The target is the cell division protein ZapA from a Bacillota bacterium.

Target sequence: MGEDRNKVNVRIFGEEYTLKGRANPEYIKEIAHYVDAIMQEIKERNPKLASTQVAVLAAVNIADLYFTSRWNEKGWAAREKGDDKPEGGEE

Starting minibinder sequence: NSIEVEIEENDDGTITVTVEVKDDDGEGYLEVEAKLPPGASLEEILTMLARQLTIVLTYVVFYLLRKEREAAEAAAQQ

The predicted pose of the binder on its target:
Amino acid sequence: MGEDRNKVNVRIFGEEYTLKGRANPEYIKEIAHYVDAIMQEIKERNPKLASTQVAVLAAVNIADLYFTSRWNEKGWAAREKGDDKPEGGEE
Amino acid sequence: NSIEVEIEENDDGTITVTVEVKDDDGEGYLEVEAKLPPGASLEEILTMLARQLTIVLTYVVFYLLRKEREAAEAAAQQ
């Protein structure tokens, strides 16, 4: 039931994975490429890190993205409430 | 919503590590599977699991951000 899963085989940071999800295959590949890019950047900046440490730091980067995005949405709510833009600026 | 981890030793000695996230609505579903060679140590298994959880976390975060954006835009429109 609901087995419209798209199967994608990807290589992320040198390892092969089989990913199955409901998103279209291109989106699943974009997720994989994003993780790969973050892990490669972390390793490039810190060449002595073990693969586990690279994975944990990648997860920290993703968590930071999530919290940063939520803070922007809360800033949106505050801006709508009082036409107050203490930080957002005009950007 | 749930996350499940399955670690299974196959008949040939290889180890399959599967991480699956399920959303009640089904839109946030993702399954990540990887294999390790026979004789994989606990450290190797945990390392693979950490990689898989990072992939799952990324998928879930983008999924949640998309849902929150869609809800906020719908509220602003109506």

All structures and effects on binding described here come from computation rather than measurement.

## Design 1: E31L and Y59L

With E31L and Y59L in the binder, predicted affinity is much lower than for the starting design, which is the initial parent. In the parent, E31 sits on the binder's third strand, forms a salt bridge with target R5, and pairs backbone to backbone with target K20. Y59, on the binder's helix, rests against target Y27 and I31.

Leucine cannot form the salt bridge at 31, and it offers less surface than an aromatic ring at 59. The variant has no reliable bound model, so I can't tell which change matters more. Neither is kept.

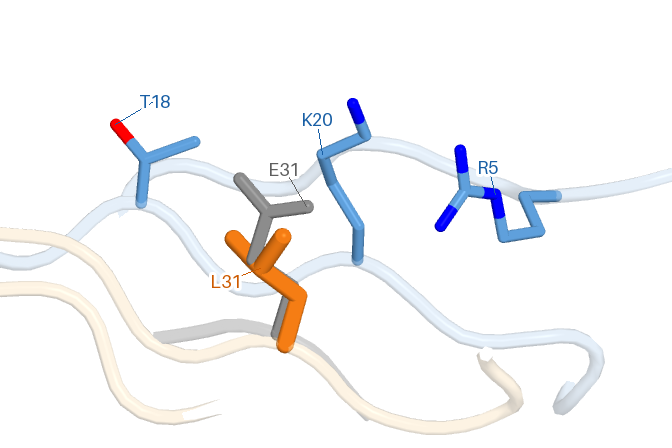
E31L beside target R5, T18 and K20, with the old side chain in gray, the new one in orange and target residues in blue. The close-ups each come from a single predicted structure, whose polar contacts are dashed; the text follows the consensus of the predictions, so the two can differ.

## Design 2: A50S, I55W and F62W

Combining A50S, I55W and F62W drops predicted affinity far below the parent's. All three are on the binder's helix. A50 only grazes target T52 and A55, whereas I55 fits against target I12 and Y17, and F62 lies on target I31, Y34 and L65.

Tryptophan is hydrophobic, but it is also large and rigid, so crowding at two occupied sites is a plausible explanation. No dependable complex emerges to check that, and the serine may contribute too. The parent stays.

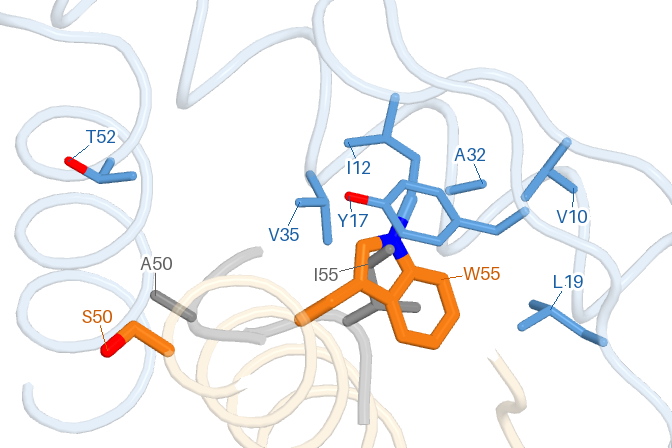
I55W and A50S, with surrounding target residues including I12, Y17, V35 and T52.

## Design 3: V32A and A34R

The strand substitutions V32A and A34R give lower predicted affinity. Binder V32 normally packs against target Y17 and L19, while alanine hardly reaches T18 and L19. At binder position 34, arginine keeps alanine's contact with target Y17 and adds a salt bridge to E15 and a hydrogen bond to the E16 backbone. Farther away, binder E68 loses its hydrogen bond to target Y66.

My reading is that the new, probably exposed polar contacts fail to make up for the lost hydrophobic packing, although arginine itself could be a poor fit. Both substitutions are dropped.

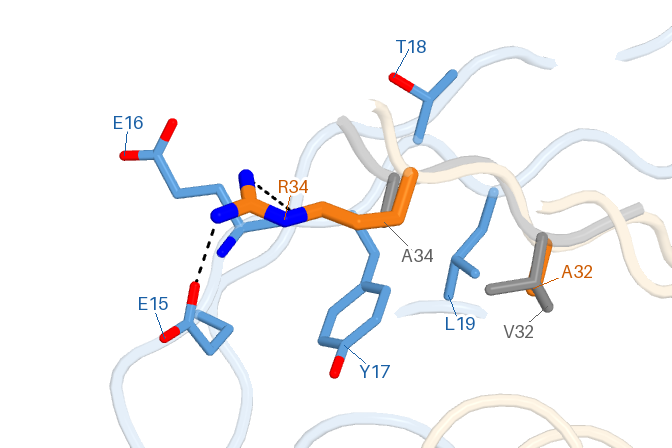
A34R and V32A alongside the target strand from E15 to L19.

## Design 4: E27Q, V32W and E33L

For E27Q, V32W and E33L together, predicted affinity is far lower. Binder E27 is a loop residue with no persistent target contact in the parent. V32 covers target Y17 and L19, and binder E33 pairs with target T18 through the backbone, which leucine could in principle also do.

That makes the bulky tryptophan my main suspect, since it could push the paired strands apart. With no trustworthy pose and three changes at once, this remains a guess. The parent is unchanged.

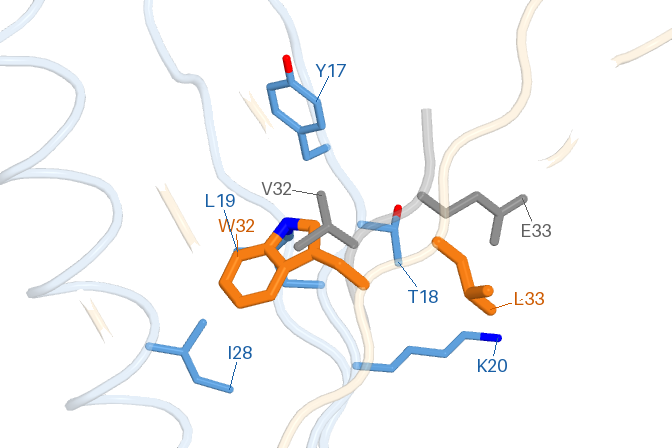
V32W and E33L near target Y17, T18, L19, K20 and I28.

## Design 5: E31Y and Q52R

Predicted affinity falls steeply with E31Y and Q52R. Tyrosine removes the charge that binder E31 presents to target R5. On the binder's helix, Q52 rests against target Y17, and arginine puts a longer, positively charged side chain there.

Either added bulk or less favorable electrostatics could be responsible, but the bound arrangement is too uncertain to say. Neither substitution goes forward.

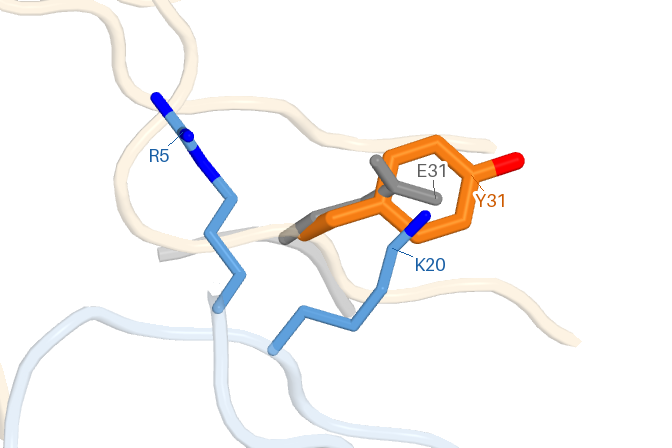
E31Y next to target R5 and K20.

## Design 6: Y29E and R51T

Y29E with R51T yields higher predicted affinity. Binder Y29, on the third strand, hydrogen bonds to target R5 and packs against R5, K20 and R22, whereas glutamate only brushes K20, G21 and R22. On the binder's helix, R51 lies against target E15 and hydrogen bonds to Y17, S51 and the F13 backbone. Threonine trades all that for packing on target Y17 and M39.

Elsewhere, binder E27 gains a salt bridge to target R22, binder I55 reaches target V35, and binder Y59 loses touch with target I31. A compact residue at 51 may let the helix settle closer, and extra negative charge may suit the basic patch near 29, but the two effects aren't separated. Giving up hydrogen bonds is evidently not always a net loss. This becomes the parent.

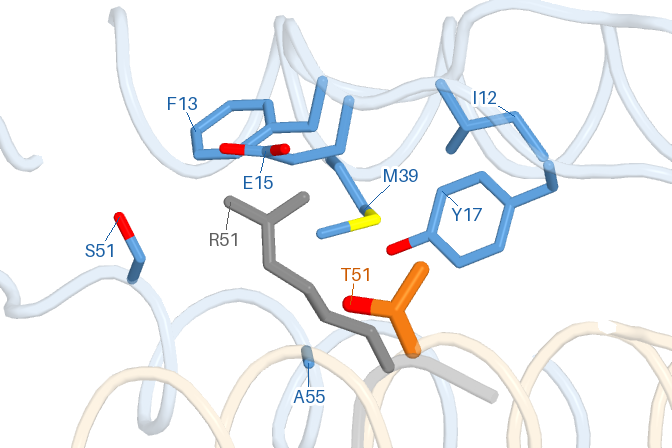
R51T among target residues including F13, E15, Y17, M39 and S51.

## Design 7: E29R and Y59V

Adding E29R and Y59V to the new parent leaves predicted affinity much lower. Binder E29 is only loosely in contact with target K20, G21 and R22, but arginine would bring a positive charge to an already positive area. Binder Y59 packs against target Y27, and valine is much shorter and less suited to a helix.

Charge repulsion and lost packing are both reasonable explanations, with no credible pose to decide between them. The pair is discarded.

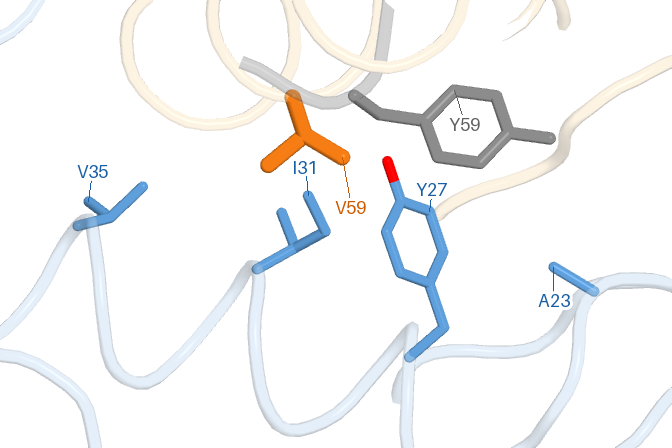
Y59V laid onto the parent's pose, with target A23, Y27, I31 and V35.

## Design 8: E27T and Y59M

The pair E27T and Y59M comes out with far lower predicted affinity. Threonine cannot reproduce the salt bridge from binder E27 to target R22, and methionine replaces the flat ring of binder Y59, which meets target Y27, with a flexible chain. Again the complex cannot be modelled with confidence, and the parent stands.

Leucine, valine and methionine at 59 have now each appeared in a design with a large predicted loss. That suggests the tyrosine matters, though each came with a second substitution.

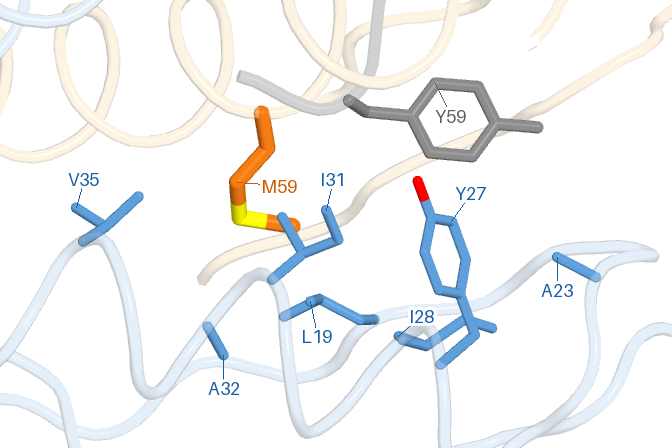
Y59M laid onto the parent's pose, near target residues including A23, Y27, I28 and I31.

## Design 9: A34E and T54W

When A34E is paired with T54W, predicted affinity is sharply lower. Binder A34 touches target Y17, and a glutamate there would sit near the target's acidic E15 and E16. Binder T54 is tucked against target V35, A58 and A59 and hydrogen bonds to the backbone of target A55.

Tryptophan removes that hydroxyl and probably needs more room than this close approach between helices allows. Both explanations are inferences, because the variant has no convincing bound structure. Neither change is retained.

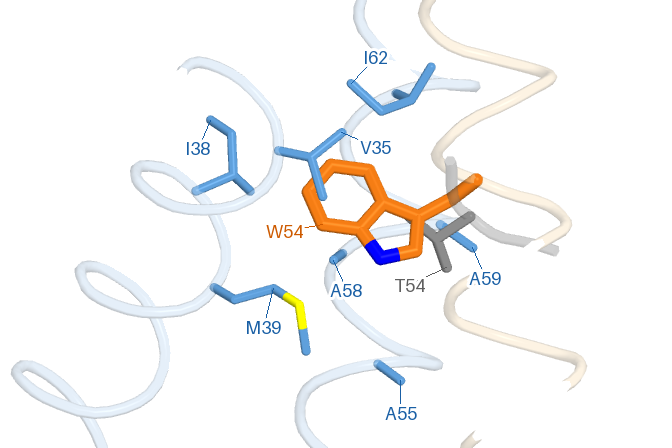
T54W amid target residues including V35, M39, A55, A58 and A59.

## Design 10: E29N and L64Y

E29N and L64Y leave predicted affinity about the same. Asparagine at binder position 29 skims target K20, G21 and R22 much as glutamate does. Toward the far end of the binder's helix, L64 packs on target Y66, while tyrosine finds no lasting contact.

Binder E27 loses its salt bridge to target R22, but binder T58, Y59 and R66 pick up target Y34, I31 and Y27, respectively. Gains and losses may cancel, and a negative charge at 29 does not appear essential. The parent is kept.

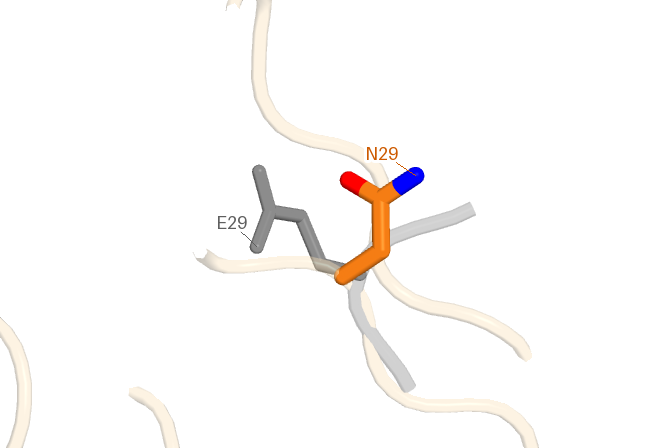
E29N, with no target residue close enough to be drawn.

## Design 11: T47L and M48N

There is little change in predicted affinity with T47L and M48N, both early in the binder's helix. Leucine keeps the packing of T47 against target S51 and T52 but gives up the hydrogen bond to T52. Asparagine keeps the contact of M48 with target Y17 and loses the one with E15.

Binder F62 also slips off target L65, and binder E68 comes near the like-charged target E73. This end of the helix seems fairly tolerant as long as its main packing survives. The substitutions are not carried forward.

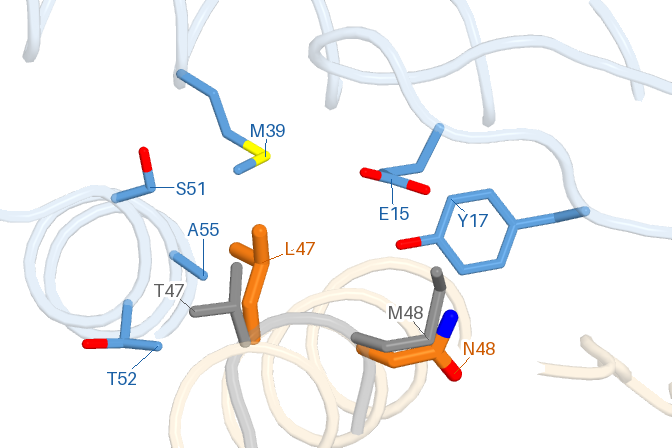
T47L and M48N with target residues including E15, Y17, S51 and T52.

## Design 12: N1S, D24E and K35T

With N1S, D24E and K35T, predicted affinity is higher. These lie at the binder's N terminus, in a loop and on the third strand, and none makes a steady contact with the target before or after.

The contacts don't explain this result. Threonine generally favors strands, so an effect on the binder's own fold is possible, but that is speculation. All three enter the parent.

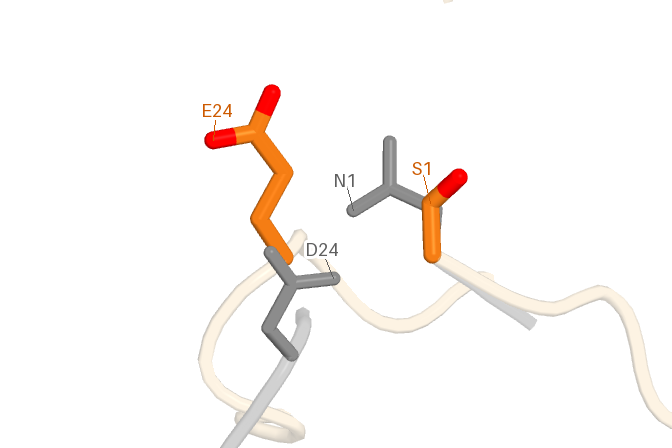
N1S and D24E, with no target residue near enough to be shown.

## Design 13: L65A and E68L

Predicted affinity is lower once L65A and E68L are introduced. Binder L65 packs against target Y66 and S69. In the current parent, binder E68 forms a salt bridge with target R70, although it is also close to the acidic target E73. Neither replacement holds a contact.

A new backbone hydrogen bond from binder E43 to target T52 and packing of binder L57 on target A63 apparently don't compensate. Losing the leucine's hydrophobic cover is a likely cost, though it isn't tested alone. The parent stays.

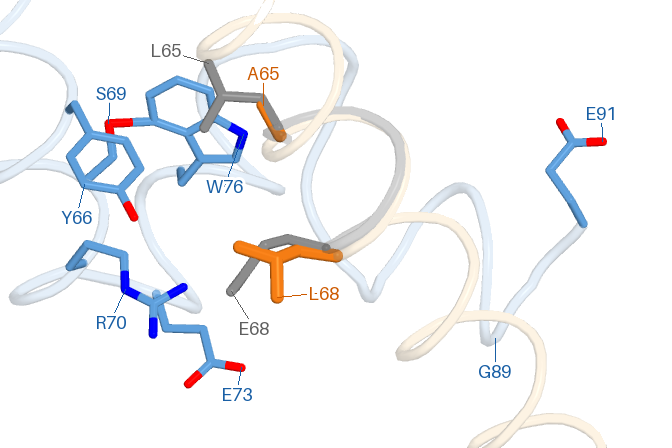
E68L and L65A near target residues including Y66, S69, R70 and E73.

## Design 14: V32P and L57M

V32P together with L57M lowers predicted affinity. Proline at binder position 32 still touches target L19 but loses Y17. On the binder's helix, methionine keeps the contacts of L57 with target A59 and I62 and adds A63.

The surrounding contacts also rearrange. Binder E29, L30 and E33 gain interactions with target A23, I28 and K20, respectively, while binder E20 loses a salt bridge to target R5. Proline lacks a backbone NH and fits strands poorly, so I suspect it distorts this edge. Both substitutions are left behind.

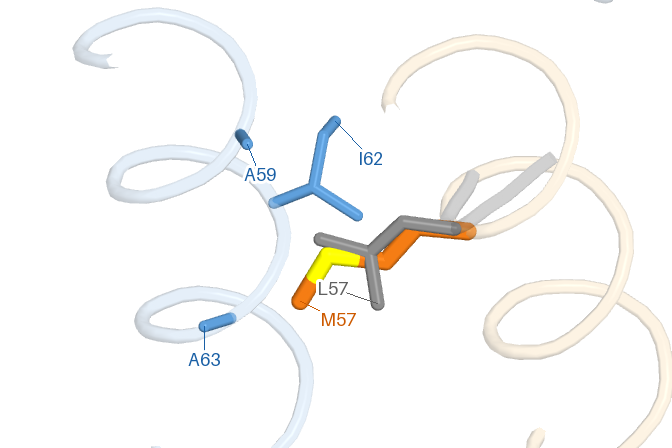
L57M against target A59, I62 and A63.

## Design 15: G28L and A34G

For G28L and A34G, predicted affinity is higher than the parent's. Binder G28, in a loop, lightly touches target R5 and R22, and leucine has no stable contact. At binder position 34, glycine gives up alanine's packing on target Y17 and only grazes E16 and Y17.

Binder Y59 gains contact with target A23, while the salt bridge from binder E27 to target R22 disappears. The local contacts offer no clear explanation, though a stiffer loop or more room beside target Y17 could help the binder seat itself. This design becomes the parent.

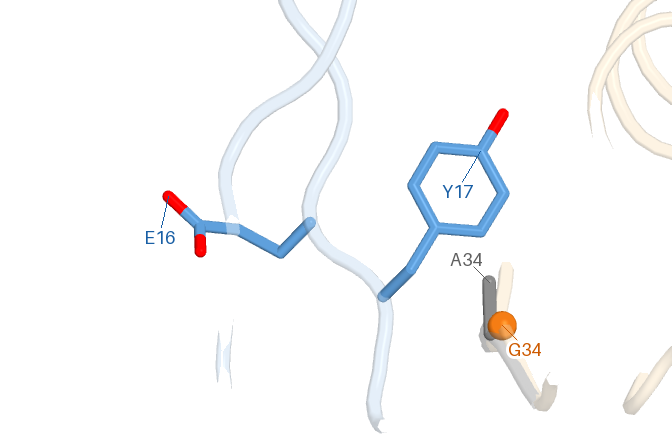
A34G beside target E16 and Y17.

## Design 16: E31I, L46A and E68A

E31I, L46A and E68A leave predicted affinity essentially unchanged. Isoleucine at binder position 31 keeps the backbone pairing with target K20 and packs on target R5 in place of the salt bridge. Binder position 46 has only marginal contact with target T52 as either residue. Alanine at binder position 68 loses the salt bridge to target R70, while binder E29 and T58 gain packing on target R5 and Y34, respectively.

Neither salt bridge seems indispensable here. That makes lost charge at 31 an incomplete explanation for designs 1 and 5, and points toward L65A in design 13. The parent is retained.

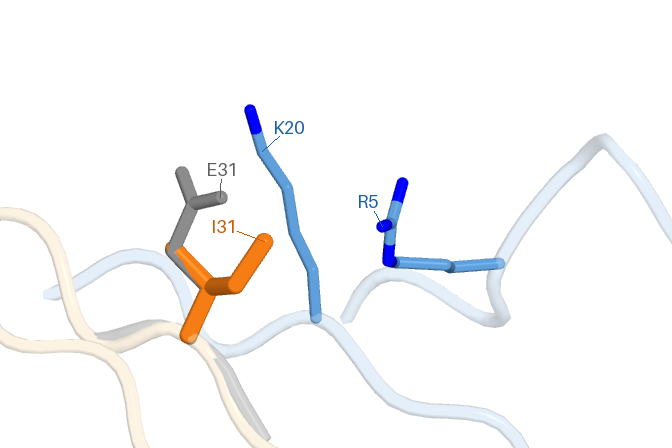
E31I with target R5 and K20.

## The best design

Design 15 is the best overall, with a confidently modelled interface and much higher predicted affinity than the start. It carries N1S, D24E, G28L, Y29E, A34G, K35T and R51T.

Final sequence: SSIEVEIEENDDGTITVTVEVKDEDGELELEVEGTLPPGASLEEILTMLATQLTIVLTYVVFYLLRKEREAAEAAAQQ

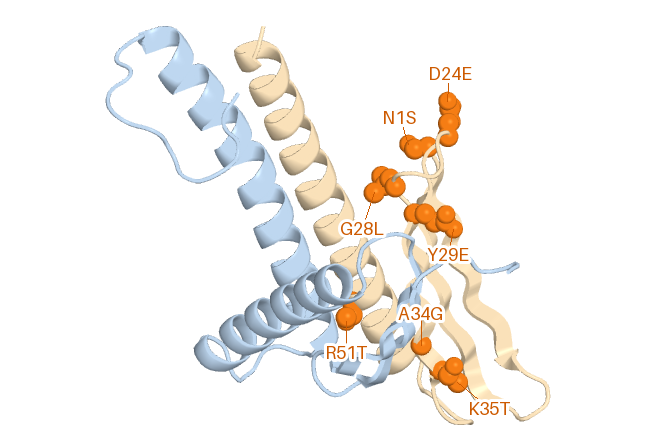
The whole final complex, with the target in pale blue, the binder in pale orange and side chains that differ from the start as orange spheres.

## What ZapA wants from a binder

The predictions favor a strand paired with the target's strand, plus a helix laid across its hydrophobic surface. On the binder's strand, positions 31 and 33 supply backbone hydrogen bonds to target K20 and T18, and a valine at 32 covers target Y17 and L19. Position 34 does best in designs where it is small. Binder E20, E29 and E31 form salt bridges with target R5, although those at 29 and 31 appear replaceable.

On the binder's helix, the favored pattern is compact side chains in the middle: T51 against target Y17 and M39, T54 against target V35, A58 and A59, I55 against target I12 and V35, and T58 against target I31, V35 and I62. Aromatic Y59 and F62 cover the area around target Y27, I31 and Y34, while aliphatic L57, V61 and L65 follow target A59, I62 and Y66. Binder positions 47, 48, 64 and 68 look more forgiving.

Since every substitution was tested alongside others, the cautions are provisional. The predictions argue against tryptophan at the fitted binder positions 32, 54, 55 and 62, alanine or proline at 32, replacing Y59, shortening L65, and placing a positive charge at 29 near the target's basic patch.